A binder for this site has to cover small alanines and other nonpolar side chains while accommodating the charged residues and exposed backbone around them. Burying nonpolar surface is generally favorable, but a polar group stripped of water needs a new partner. The target is a MarR family DNA-binding transcriptional regulator from Actinacidiphila alni, possibly just one domain of it.

Target sequence: MTEESTDPTAELLELARQMSEPIRRLSVLWSRAQTRVNPQLSTQQMRVLEGVDASPGVNLTSLAKTLDLGVPAASRLCDRLEAAGLLDRRGSAHNRREITLATTGRGRDLLEKVSAQRRSDLAAVLRDLTPRRRRELLRALQALQECLP

The starting design is a 71-residue minibinder: SADERGRAFLDRLLGRFVREHERRRPSMTEAEIVALMRRYRRELVREGRARGASEDSIWEVLFALFRAFFP

Modelled complex:
Amino acid sequence: MTEESTDPTAELLELARQMSEPIRRLSVLWSRAQTRVNPQLSTQQMRVLEGVDASPGVNLTSLAKTLDLGVPAASRLCDRLEAAGLLDRRGSAHNRREITLATTGRGRDLLEKVSAQRRSDLAAVLRDLTPRRRRELLRALQALQECLP
Amino acid sequence: SADERGRAFLDRLLGRFVREHERRRPSMTEAEIVALMRRYRRELVREGRARGASEDSIWEVLFALFRAFFP
């Protein structure tokens, strides 16, 4: 029978409890950037726009899956962003029923403004760490990123 | 400046579009709302450029319209 000696659930739950406040504060810092860029998008609008920008030419169904959204919800968000001029819908030359998505120049400009604000906000916080601790933090975050689903 | 005057015109046009949208919204489908937003965007861009509004001013007004349509 399989032994449980390699599953320290209680220790991991306590560590996760201790990490909760730092994570929440970092999340606030991250979200603050998009509220300081005019115009503001909702969290779901931002997720869609960023998802399309990361994968130009993505179709709606693939985007919905990547973002863990229902296809109808993803469709409405894309239609609204397209109507606002942040997103383009394109037909394939070989399959007019397949709709692919791309950011517009205005969509990319908005995303760059948000990205620049996030970099500035994070850099200000990192200034208070030593160069060694900055590198340690980066390595730890990169390792965690590899474990995320 | 030309940008300030153009922006003032766009703000008035925005107000008209928002009021029209509010009057019509209860009788409109999602597809109709999206189509109306598209139409108003085209008009705001055209009018803003014709009146010397900067691209940034035009964009700020467009985003205010977007928030009014899809809060």

Every structure and binding effect described here is computed, and none has been measured.

From the binder's second helix, V34 packs on target D79 and M37 on A83 and A84, while E30 and R38 form salt bridges with target R80 and E82. Binder R41 hydrogen-bonds to the backbone of A83. From the third helix, W59, F63 and F66 cover a patch that includes target P39, L41, A84 and L86, and E55 and D56 engage target R106. Binder F70, in the terminal loop, rests on R80. Each mutant is compared with the parent sequence, meaning the best design so far.

The first mutant combines M37F and F63M, and predicted binding is much stronger. Binder F37 covers target A83 and A84 as methionine did, while M63 keeps P39 but gives up L86. Elsewhere, binder F70 gains a backbone hydrogen bond to target Q45, and V34 and R41 lose some packing. A flat ring over the alanines and a flexible chain beside the proline may seat the helices better, though neither replacement can be credited alone. This becomes the parent sequence.

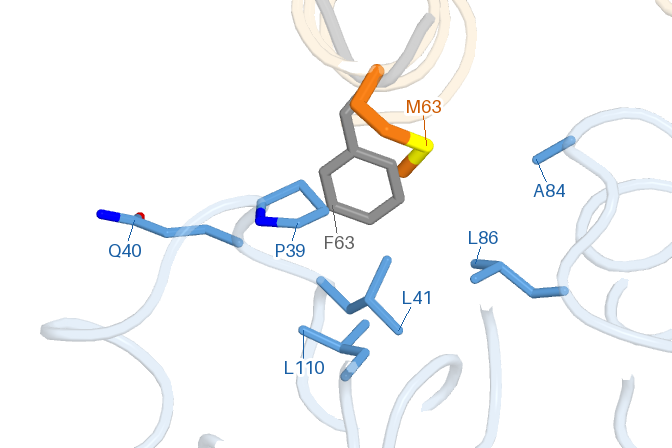
F63M near target P39, L41 and L86, with the old side chain in gray, the new one in orange and target residues in blue. In every panel, a dashed line is a polar contact in that particular model; the text goes by what most predictions agree on, which may be fewer bonds.

V34E with F70Y is expected to hurt badly. No reliable bound structure emerges, so the new contacts are unknown. In the parent sequence, V34 only grazes target A83, and F70 lies against R80. Glutamate might be repelled by nearby target D79, or tyrosine's hydroxyl might fit poorly.

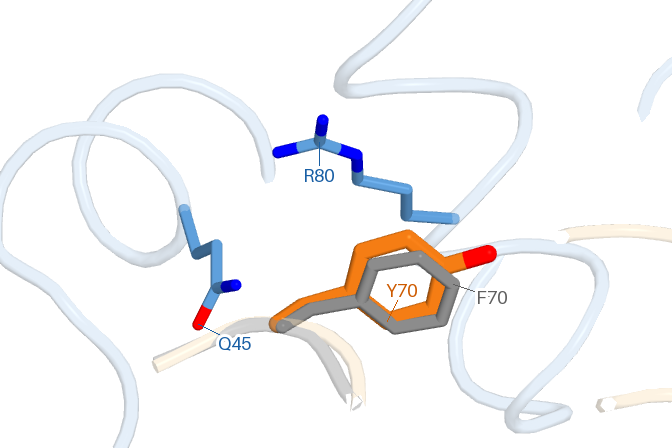
F70Y overlaid on the parent's pose, with target Q45 and R80.

With R38K and F66L, the modelled interaction gets far weaker, and the binder's placement becomes uncertain. R38 pairs with target E82, while F66 spans target L41, Q45, R80 and A84. Lysine keeps the charge but lacks arginine's broad hydrogen-bonding group, and leucine probably cannot cover as much surface as the ring.

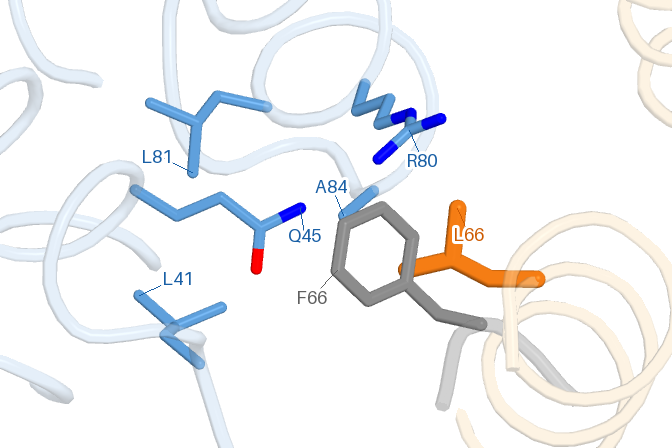
F66L among target L41, Q45, R80 and A84.

Pairing E30Q with F66V also makes predicted binding much weaker, with no dependable model of the complex. Glutamine removes the charge that pairs with target R80, and valine is shorter still than leucine at position 66. Both replacements could thus loosen the hold on the same arginine.

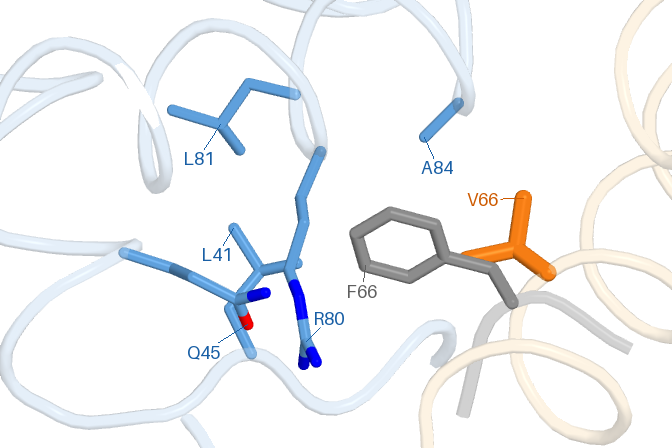
F66V with target L41, Q45, R80 and A84.

R67F and P71A together are expected to hurt considerably. Binder R67 packs on target Q40, and P71 only brushes S42. Phenylalanine may suit that polar edge poorly, and alanine may loosen the binder's tail, but the mutant cannot be placed with confidence and such modest contacts do not explain so large a loss.

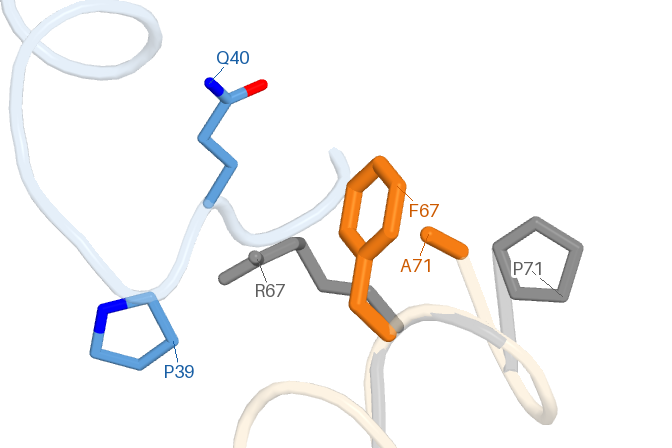
R67F and P71A near target P39 and Q40.

Next come E30R and F70I, for which predicted binding is far weaker and the bound arrangement unresolved. Binder E30 sits against target R76 and R80, so an arginine there would face like charges. Isoleucine also exchanges the flat face that F70 presents to R80 for a branched one.

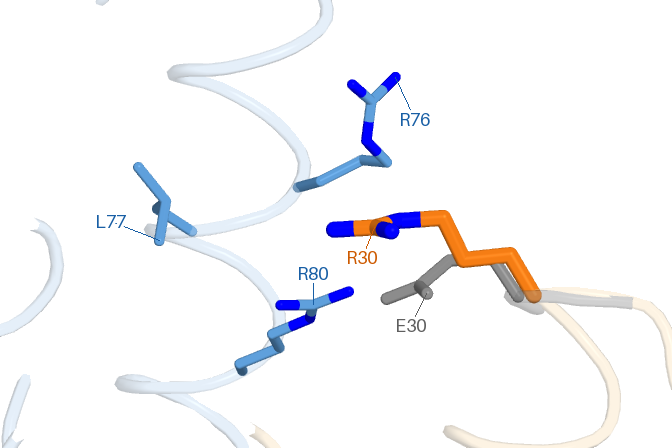
E30R superimposed on the parent's pose, beside target R76 and R80.

The modelled interaction gets much weaker with F37W and F70Y, and no convincing complex forms. Both replacements enlarge a ring and add a polar group. Tryptophan may be too bulky against target A83 and A84, although F70Y appeared in an earlier weakened mutant and could account for the loss by itself.

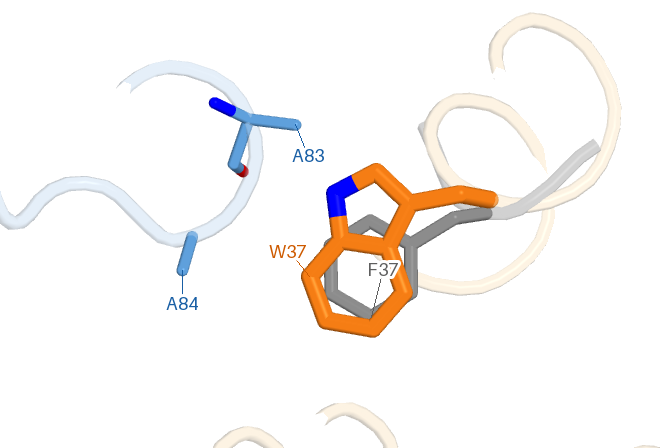
F37W laid onto the parent's pose, over target A83 and A84.

R38Q plus R41L is expected to hurt severely, leaving the binder without a well-defined position. Neutral glutamine cannot form the salt bridge to target E82, and leucine's side chain cannot hydrogen-bond to the backbone of A83. The paired loss suggests that this stretch of the target favors positive partners.

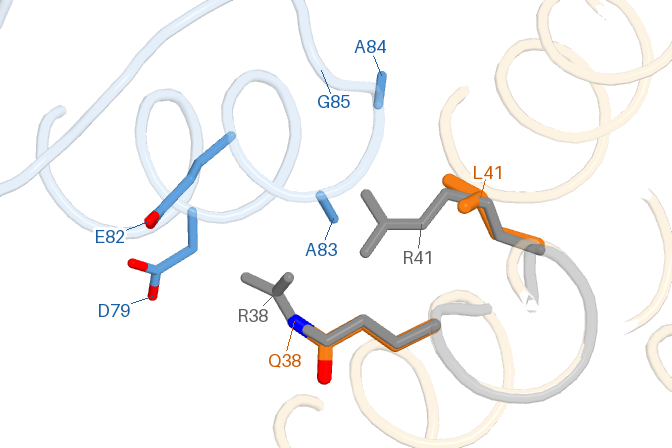
R38Q and R41L placed on the parent's pose, near target E82, A83 and A84.

R41K with L62V makes predicted binding stronger. Where arginine hydrogen-bonded to the backbone of target A83, lysine reaches that of both A83 and A84. Carbonyl oxygens near the end of a helix often lack partners, and a compact ammonium group may serve them well. Binder position 62 only skims A84 before and after, so lysine is the likelier contributor, though it is not tested alone. Both replacements enter the parent sequence.

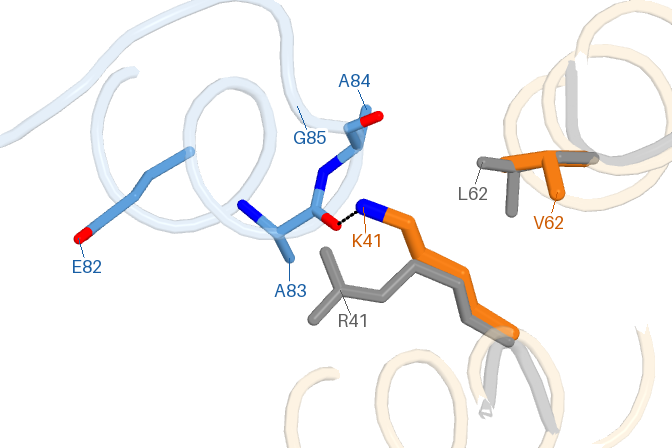
R41K and L62V near target A83, A84 and G85.

Combining K41Q and F70P leaves the modelled interaction far weaker and its geometry in doubt. Glutamine can donate hydrogen bonds to the target backbone, but without lysine's charge. Proline removes the ring resting on target R80 and constrains the backbone where F70 bonds to Q45.

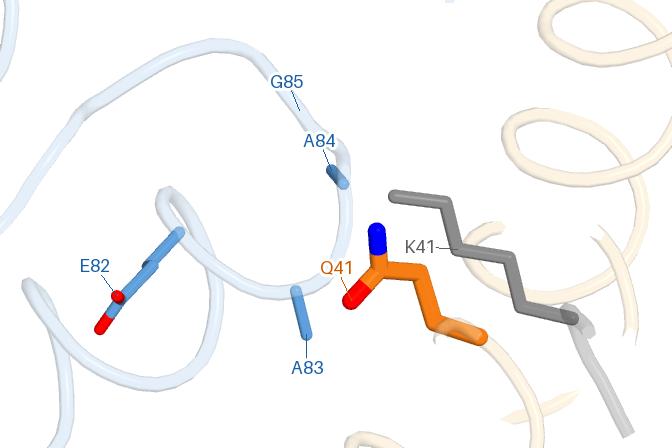
K41Q beside target A83, A84 and G85.

For K41R with W59L, predicted binding is much weaker. Here the binder still docks, and arginine again bonds to target A83 without the hydrogen bond to A84. Whereas W59 packed on target L86 and R106, leucine hardly reaches R106, and the salt bridge from binder D56 to R106 disappears. Since earlier parents accommodated R41, the missing ring is the stronger suspect, perhaps because it helps hold R106 in place.

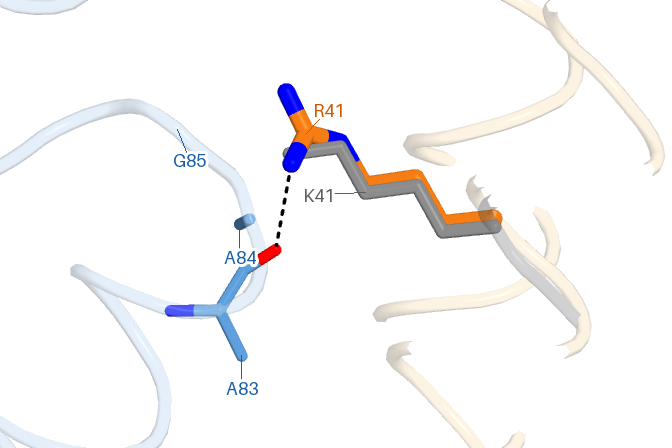
K41R beside target A83, A84 and G85.

R38N and W59E are expected to hurt greatly, and they yield no trustworthy pose. Asparagine is short and uncharged, a poor substitute in the pairing with target E82. Glutamate could in principle attract target R106, but it would put a charge against L86, where tryptophan offers nonpolar cover.

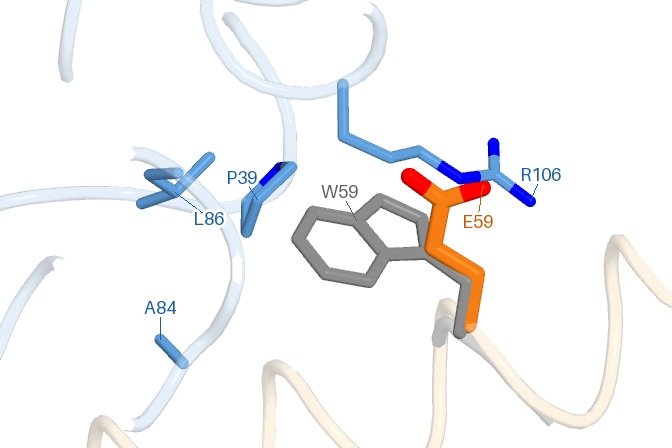
W59E overlaid on the parent's pose, with target L86 and R106.

With F37Y and F66Y, predicted binding is far weaker and the interface can no longer be modelled reliably. Each replacement adds just a hydroxyl, to the ring over target A83 and A84 and to the ring contacting L41, Q45, R80 and A84. At least one of these sites may lack room or a hydrogen-bond partner for it.

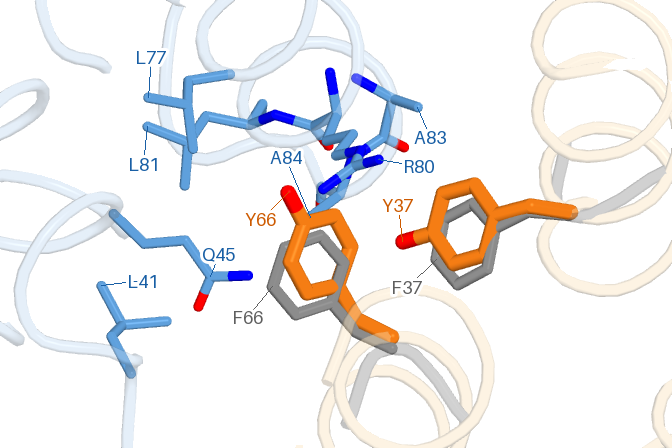
F66Y and F37Y superimposed on the parent's pose, with target L41, Q45, R80, A83 and A84.

E30D with W59F leaves the modelled interaction essentially unchanged. The shorter aspartate loses the salt bridge and only grazes target R76 and R80. F59 keeps L86 and R106 and adds P39, while binder M63 gains target L86 and K41 loses its hydrogen bond to A84. Gains and losses may cancel, and the comparison with leucine and glutamate suggests that position 59 needs a ring, though not necessarily tryptophan. The parent sequence stays as it is.

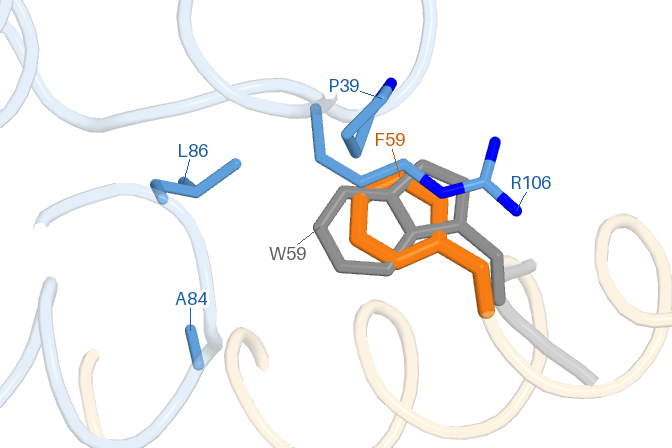
W59F with target P39, L86 and R106.

K41G and M63I make predicted binding much weaker, with no clear docking arrangement. Glycine removes the side chain that bonds to target A83 and A84, and it tends to destabilize helices. Isoleucine, branched close to the backbone, may fit against target P39 less easily than methionine or the original phenylalanine.

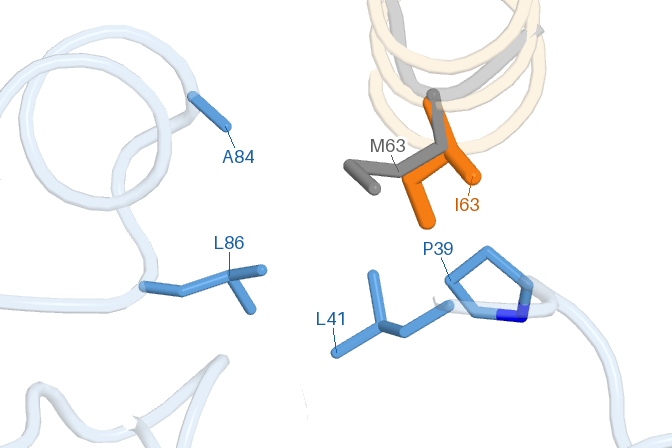
M63I laid onto the parent's pose, near target P39, L41 and L86.

K41L with F66M is expected to hurt substantially, and again the binder finds no reliable placement. Leucine offers the target's carbonyls no side-chain donor, and methionine may not fill the space between target L41 and R80 as phenylalanine does. Every mutant altering F66 fares poorly, though each carries a second replacement.

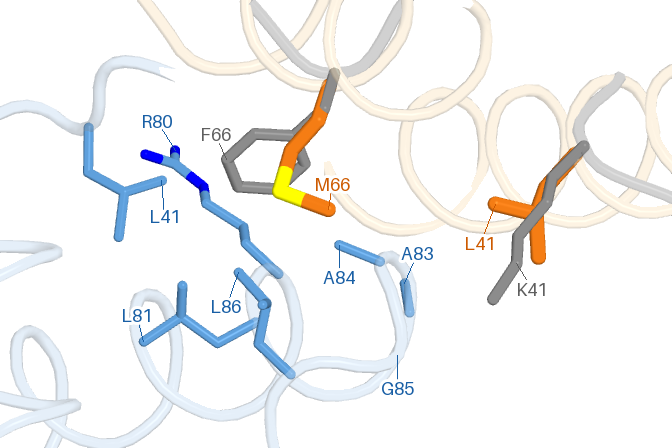
F66M and K41L placed on the parent's pose, with target L41, R80, A83 and A84.

The best design overall carries M37F, R41K, L62V and F63M. Its predicted binding is much stronger than that of the starting design, and its interface is modelled with confidence.

Final sequence: SADERGRAFLDRLLGRFVREHERRRPSMTEAEIVALFRRYKRELVREGRARGASEDSIWEVVMALFRAFFP

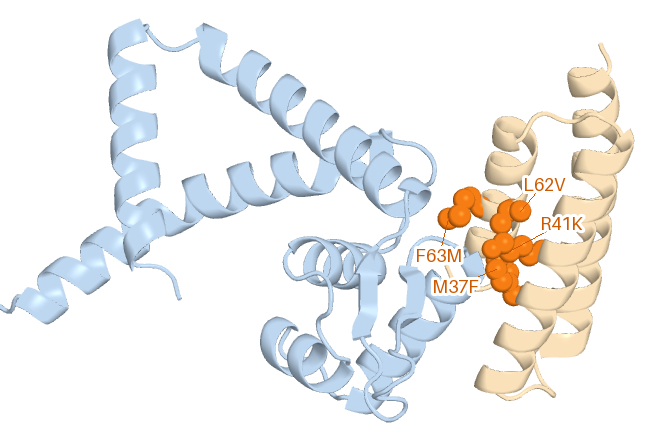
The whole final complex, with the target in pale blue, the binder in pale orange and side chains that differ from the start as orange spheres.

The predictions favor an aromatic center on the binder: phenylalanine at 37 over target A83 and A84, at 66 between L41 and R80, and at 70 against R80, with a backbone hydrogen bond to Q45. They also favor tryptophan or phenylalanine at 59 against target L86 and R106, and methionine at 63 beside P39.

Around this center, the favored binder has arginine at 38 for target E82, lysine at 41 for the backbone of A83 and A84, and an acidic residue at 30 near R76 and R80, although that salt bridge appears dispensable alongside W59F. It also retains E55 and D56 at target R106, and R67 against Q40. Because replacements come in pairs, each individual preference is an inference. The predictions argue against nonaromatic residues at 59, 66 or 70, enlarging or hydroxylating the rings at 37, 66 or 70, neutralizing 38 or 41, and neutralizing or reversing the charge at 30.